Fitting a minibinder to an archaeal ferredoxin-type protein

How can a small helical protein cover exposed greasy side chains while satisfying the charges and backbone groups beside them? That is the problem at this site on an archaeal 4Fe-4S ferredoxin-type domain-containing protein. All structures here are computed rather than measured, so read every effect on binding as a prediction.

Target: MSAGKKKFGLVFHPDKCSGCLDCEKACVKAHPSSVAAGKPRIKVSKNDGGKIKALMCVHCDSCPPSEVCPSALFEFHDEGKYWTLDEHRCFACMACIPRCPFDGVFFEGSFGVETAYSCDLCAGDPACVKACKPGALTLETHREE

Starting 69-residue binder: GSVEYFFNMAVMRSKRALRKLRNEPGLDDPRIETLLKILEELERIGYSPETADVYRDVKKILVEIVRQA

In silico complex, binder last:
């Protein structure tokens, strides 16, 4: 059991990250049928200070984006403790995007396939964690609260 | 309310996309006309849980067609 504050489901450890982007590549490969095919659901970059940052859904117990979706697309799966967003029902209003404190909801703006999209934890078996050789991405199944 | 507005906008965008695909050289998918007729009906009926379910199916097929183009 981990000490300290509440842990989230998917965790990024920037001090361990090599910047290889294998997580992004694995995520794209895992989602060939996505409305946003070819786009990763974790986005790793270097900030102004040279520090590595990841934008991703961390699968919070309470999801602020889910509270503002007018068509209620966000579903929490208690088995595996992850959120999914039904991309095919998305009306592309973008209301959810600014509500994520971790910037983990993205928008595909391409004509004909406009949708919000976010990490779905690969139904509990995340490809990005498996691809991350340095162990900078971990799946945490215990939550303190 | 706001869900009705965004549903109408989503239907309109899907219709525009299908019309563009209909004009695409080398793309001859018979589902395009069927989807356009369905979307015209969704536009007439308006948002409901039932029409949203139909729209989901339309969008799934639309995405499949877009990927072929």
């Amino acid at each position: 059991m981990s000490a300290g504050k509440k842990k989230f489901g998917l965790v990024f450890h920037p001090d361990k990250c090599s910047g290889c982007l294998d997580c992004e590549k694995a995520c794209v490969k895992a989602h060939p049928s996505s409305v946003a095919a070819g786009k990763p659901r974790i986005k790793v970059s270097k900030n102004d200070g040279g520090k590595i940052k990841a934008l991703m859904c961390v699968h919070c117990d309470s999801c602020p984006p889910s509270e503002v979706c007018p068509s209620a697309l966000f579903e929490f799966h208690d088995e595996g403790k992850y959120w999914t967003l039904d991309e095919h029902r998305c009306f592309a209003c973008m209301a959810c995007i600014p509500r994520c404190p971790f910037d983990g909801v993205f928008f595909e703006g391409s004509f004909g396939v406009e949708t919000a999209y976010s990490c779905d934890l690969c139904a509990g078996d995340p490809a990005c964690v498996k691809a991350c050789k340095p162990g900078a991405l971990t799946l945490e199944t215990h939550r303190e609260e | 309310g706001s869900v009705e507005y965004f549903f109408n906008m989503a239907v309109m965008r899907s219709k525009r996309a299908l019309r563009k695909l209909r004009n695409e050289p080398g793309l001859d998918d018979p589902r395009i006309e069927t989807l356009l007729k369905i979307l015209e009906e969704l536009e007439r009926i308006g948002y409901s849980p039932e029409t949203a379910d139909v729209y989901r199916d339309v969008k799934k097929i639309l995405v499949e067609i877009v990927r072929q183009a």

Each design mutates the working design, the best so far, and replaces it only by improving on it. Residues belong to the binder unless marked as the target's.

Q: Is F7I/R67V predicted to be beneficial, detrimental or neutral?

A: Strongly detrimental. Beforehand, F7 in helix 1 lies against target F91, and R67 in helix 3 hydrogen-bonds to the backbone of target S33, S34 and V35. Isoleucine lacks the ring, and valine's side chain cannot donate hydrogen bonds. Either loss could explain why the variant has no reliable pose.

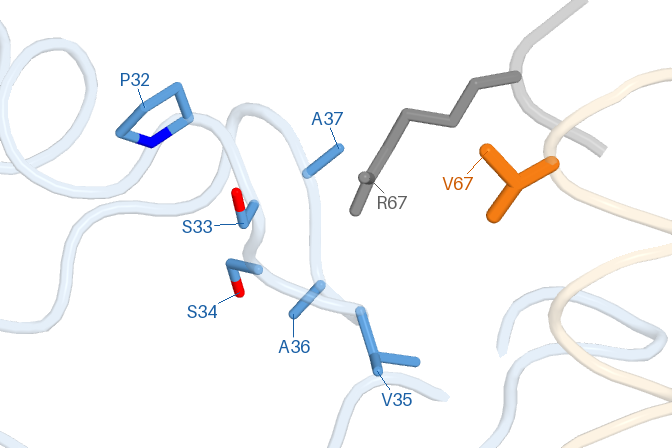
R67V is shown near target S33, S34 and V35, with the old side chain gray, the new one orange and target residues blue. Each close-up shows one of several predicted models, with close polar atoms joined by dashes; the text counts only contacts that most of the models share.

Q: Would K59R/K60E be a gain or a loss for modelled binding?

A: A loss. In helix 3, R59 keeps lysine's backbone hydrogen bonds to target C90 and E114 and adds target E87 and H88, while position 60 still touches that histidine. However, R56 stops packing against target D86, and V66 leaves target V113, perhaps offsetting the new bonds.

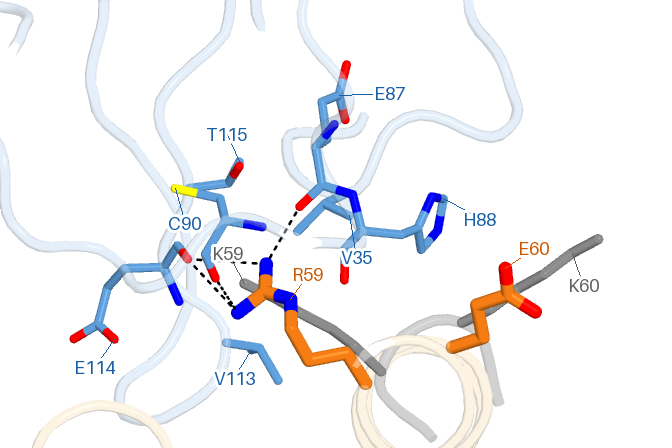
K59R/K60E is shown with target E87, H88, C90 and E114.

Q: Is the Y47Q/V63L variant expected to bind worse?

A: Yes, far worse, with no dependable placement. Loop residue Y47 originally meets target F91, and V63 sits against target V35 and V113. Glutamine may be too polar, or leucine too bulky.

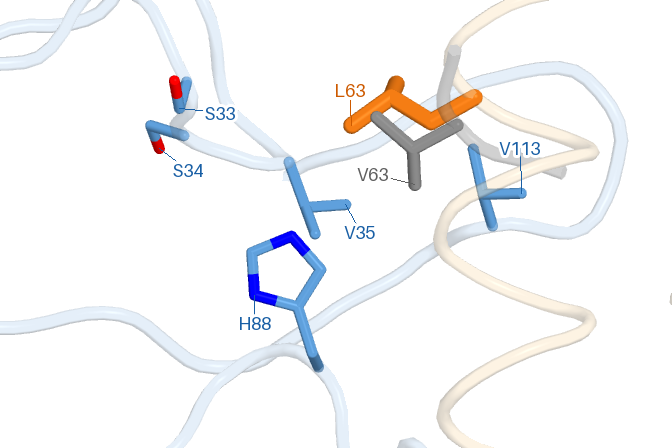
V63L appears beside target V35 and V113.

Q: Does F6Y/Y55N make the predicted association less stable?

A: Yes, less stable. Y6 preserves phenylalanine's contacts with target F91 and C93, but N55 only grazes the target F91 ring that Y55 rests on. Lost aromatic packing is a plausible cause, though R56 also ends up near the like charge of target R89.

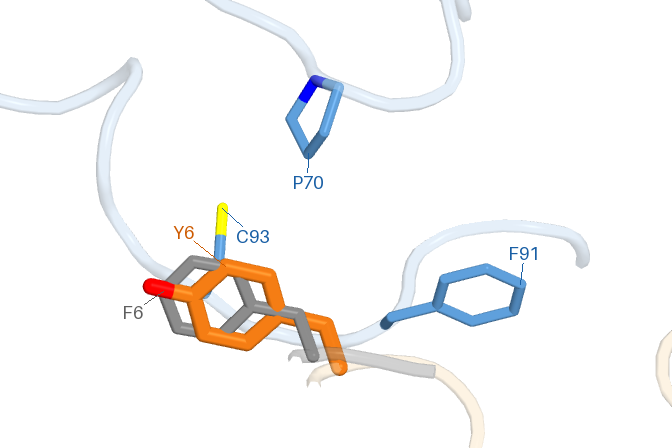
F6Y is drawn with target P70, F91 and C93.

Q: Which predicted label fits S14F/Y47L: beneficial, detrimental or neutral?

A: Beneficial, and this becomes the working design. Position 14 in helix 1 goes from no steady contact to brushing target G112, while L47 maintains the packing against target F91. Y55 gains contact with target R89 and a backbone hydrogen bond to target C90, although R16 and A17 leave target F111. The binder may seat better, but neither mutation can claim sole credit.

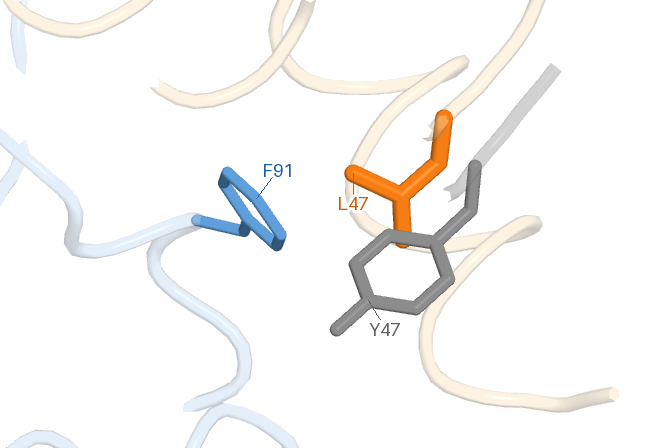
Y47L is shown next to target F91.

Q: Would R13E/Y55F be a gain or a loss for computed binding?

A: A large loss, leaving no trustworthy pose. In the working design, R13 hydrogen-bonds to the backbone of target F91 and forms a salt bridge with target E114. Glutamate probably repels that partner, while F55 lacks the hydroxyl that likely bonds to target C90.

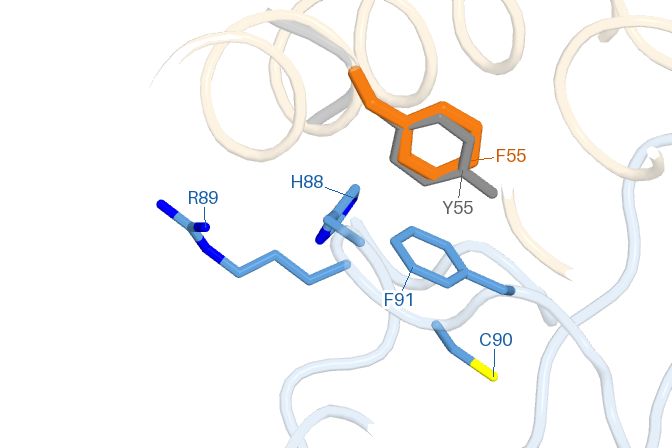
Y55F appears with target R89, C90 and F91.

Q: Is the V3L/A52Q variant predicted to bind worse?

A: No, about equally, so the working design stands. Like valine, L3 in helix 1 touches target P70 and F91. Position 52 in helix 3 goes from grazing target R89 to packing against target F91, but A10 loses that ring, so the changes may cancel.

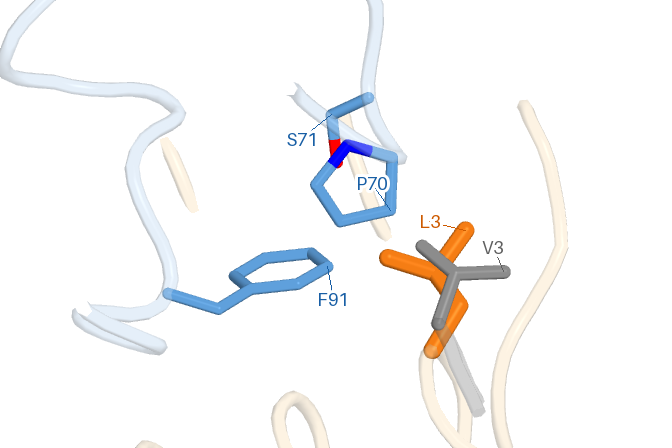
V3L is drawn beside target P70, S71 and F91.

Q: Does F7V/K20E make the modelled association less stable?

A: Yes, much less, and the binder cannot be placed reliably. F7 and K20 normally rest on target F91 and F111, respectively. Valine and glutamate offer less hydrocarbon, which may leave those rings poorly covered.

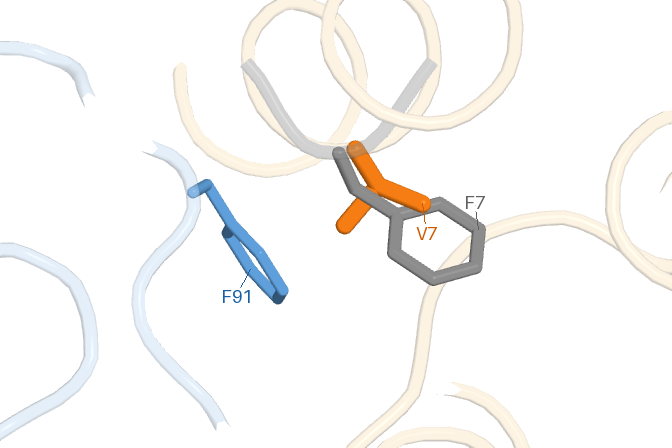
F7V is overlaid on the earlier design's pose beside target F91.

Q: Should we expect K59R/R67V to be beneficial, detrimental or neutral?

A: Severely detrimental, with no convincing pose. Both original residues bond to target backbone: K59 at target E87, C90 and E114, and R67 at target P32 and S34. Since the earlier K59R design retains a pose and neither R67V design does, suspicion falls on R67V, though it is never tested alone.

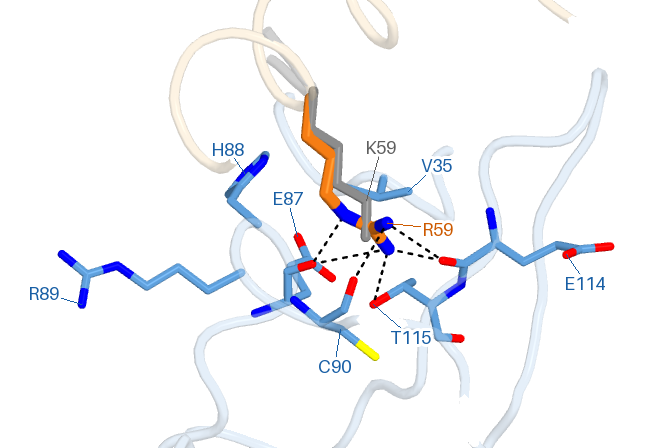
K59R is shown among target E87, H88, C90 and E114.

Q: Would Y55W/K60N be a gain or a loss for predicted binding?

A: A large loss. W55 still lies against target R89 and F91 but gives up tyrosine's backbone hydrogen bond to target C90. N60 keeps lysine's contact with target H88 and adds a hydrogen bond there. The missing hydroxyl, larger ring or lost charge may outweigh that addition.

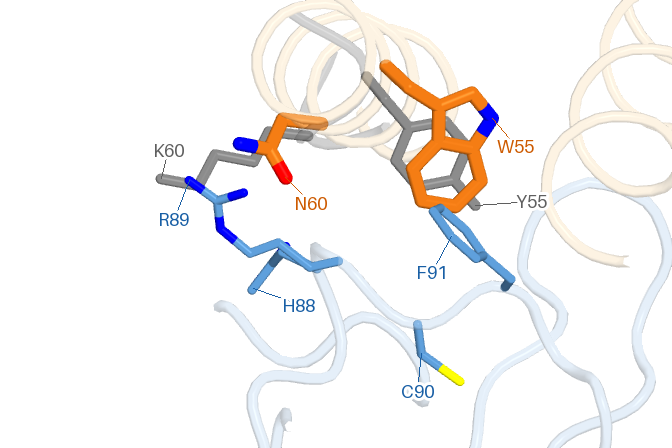
Y55W/K60N appears with target H88, R89, C90 and F91.

Q: Is the D53E/L62N variant expected to bind worse?

A: Yes, far worse. Both helix 3 positions keep their partners: 53 its salt bridge with target R89, and 62 its contact with target V113. Only Y55's packing against target R89 disappears, so the contacts explain little. Placing polar asparagine against valine may be costly.

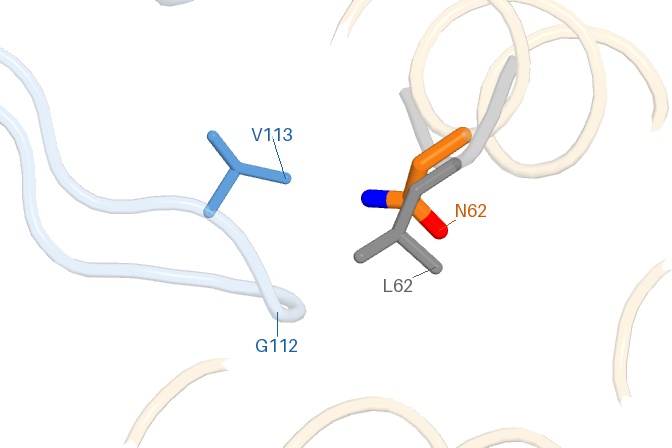
L62N is drawn near target G112 and V113.

Q: Does F7I/D53Y make the computed association less stable?

A: Yes, far less stable, and the pose becomes uncertain. The design removes both the F7 ring that meets target F91 and the D53 charge that pairs with target R89. Either could be responsible.

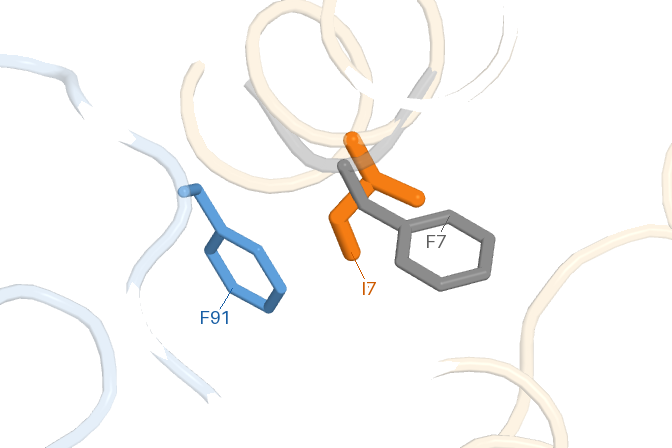
F7I is shown beside target F91.

Q: Is the prediction for K59H/V66G beneficial, detrimental or neutral?

A: Beneficial, and both mutations carry forward. H59 keeps lysine's packing against target V35, H88 and V113 and adds target T115. It bonds to the backbone of target H88 instead of target E87, C90 and E114. G66 barely reaches target F111, which valine packs against, and R13 loses its salt bridge. A compact ring may suit the space around 59, but its effect is not isolated.

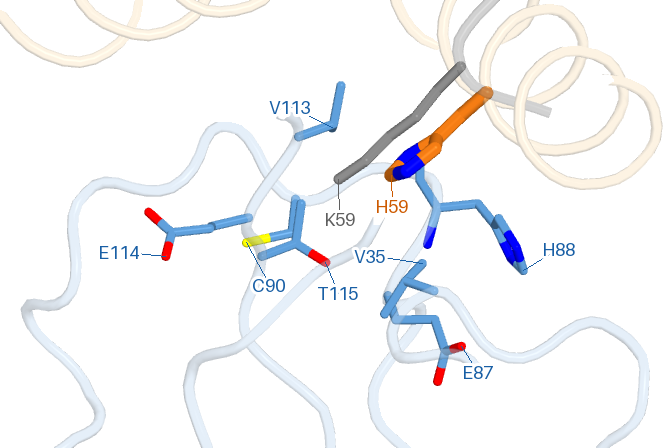
K59H appears among target V35, H88, V113 and T115.

Q: Would F7P/A10T be a gain or a loss for predicted binding?

A: A large loss, with no reliable pose. In the working design, F7 and A10 both touch target F91. Proline may distort helix 1, and threonine may crowd the target's ring.

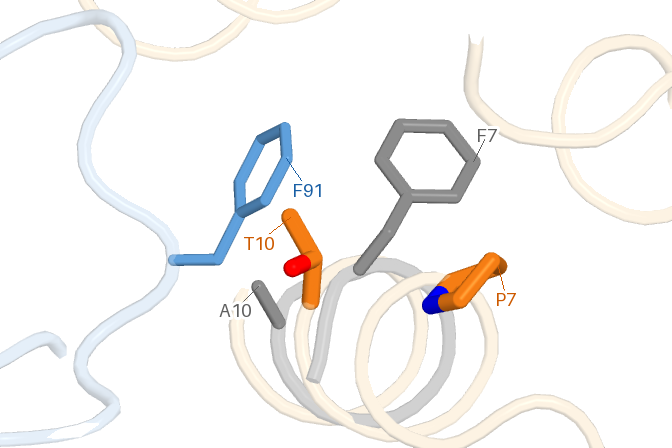
F7P/A10T is overlaid on the earlier design's pose beside target F91.

Q: Is the F14S/G66V variant expected to bind worse?

A: Yes, far worse. F14 by now packs against target V113, whereas serine only skims target G112. Position 66 swaps a faint contact with target F111 for one with target V113. Y55 and H59 also lose their hydrogen bonds to target backbone, suggesting that these two reversions shift the binder's seating.

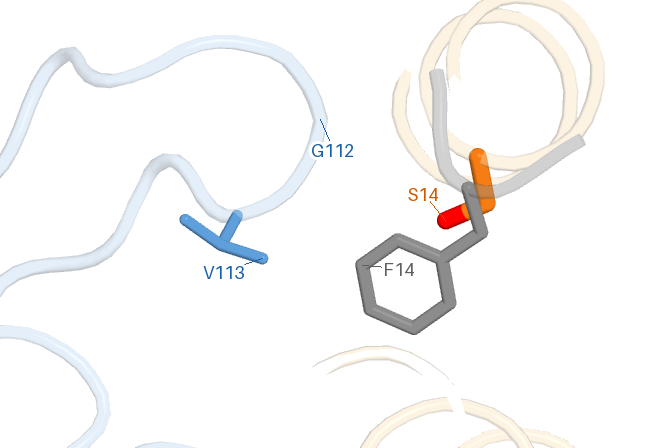
F14S is drawn near target G112 and V113.

Q: Does R56Y/G66S make the predicted association less stable?

A: Yes, much less, with no credible placement. R56 lies along target H88 and R89 and forms a salt bridge with target D86, which tyrosine cannot replace. That may matter more than relieving repulsion from target R89, though serine at 66, near target F111, could also contribute.

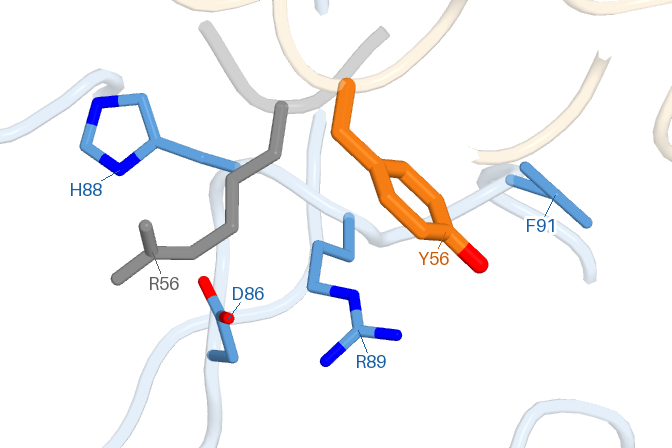
R56Y is shown with target D86, H88 and R89.

Q: On the current working design, is V3L/A52Q predicted to be beneficial, detrimental or neutral?

A: Beneficial, and it is kept. L3 again retains target P70 and F91, and Q52 firms up alanine's faint contact with target F91. This time L21 and A69 also reach target F111. The pair is neutral before K59H/V66G, so its value appears to depend on that background.

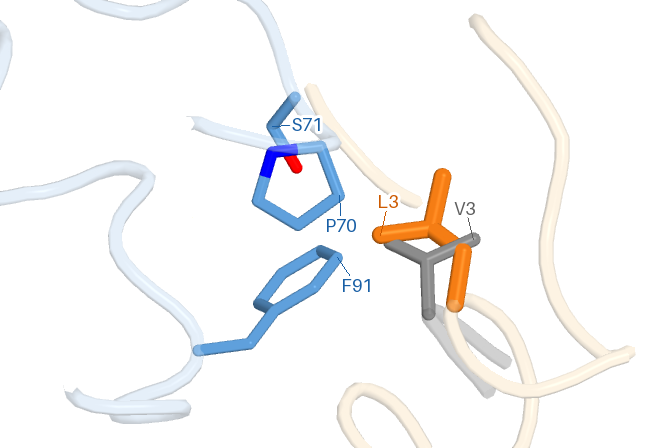
V3L appears beside target P70, S71 and F91.

The best design carries V3L/S14F/Y47L/A52Q/K59H/V66G and is predicted to bind far better than the start: GSLEYFFNMAVMRFKRALRKLRNEPGLDDPRIETLLKILEELERIGLSPETQDVYRDVHKILVEIGRQA

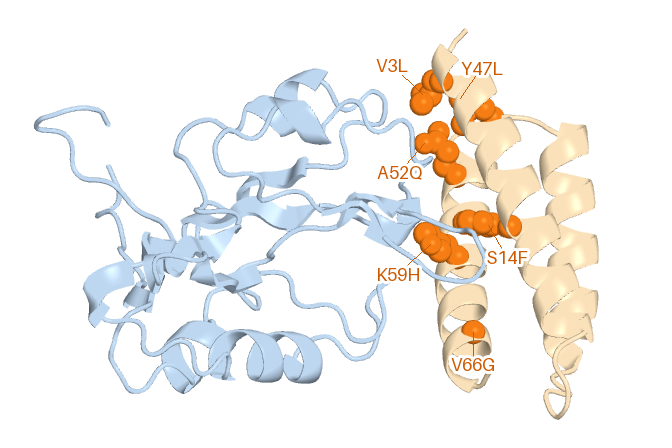
The final complex shows the target in pale blue, the binder in pale orange and the mutated side chains as orange spheres.

The predictions favor a largely nonpolar collar around target F91, built from L3, F7, A10, L47 and Y55, with Q52 alongside. They also favor F14 against target V113, and aliphatic residues at 17, 21 and 69 against target F111. Around this packing, the preferred designs hydrogen-bond to target backbone through R13, Y55, H59 and R67, pair D53 with target R89, and retain R56 and G66.

The predictions argue against removing the ring at 7, replacing tyrosine at 55, making 62 polar, or giving up the arginines at 13, 56 and 67. Each of these warnings rests on paired mutations, so the blame on any single position remains an inference.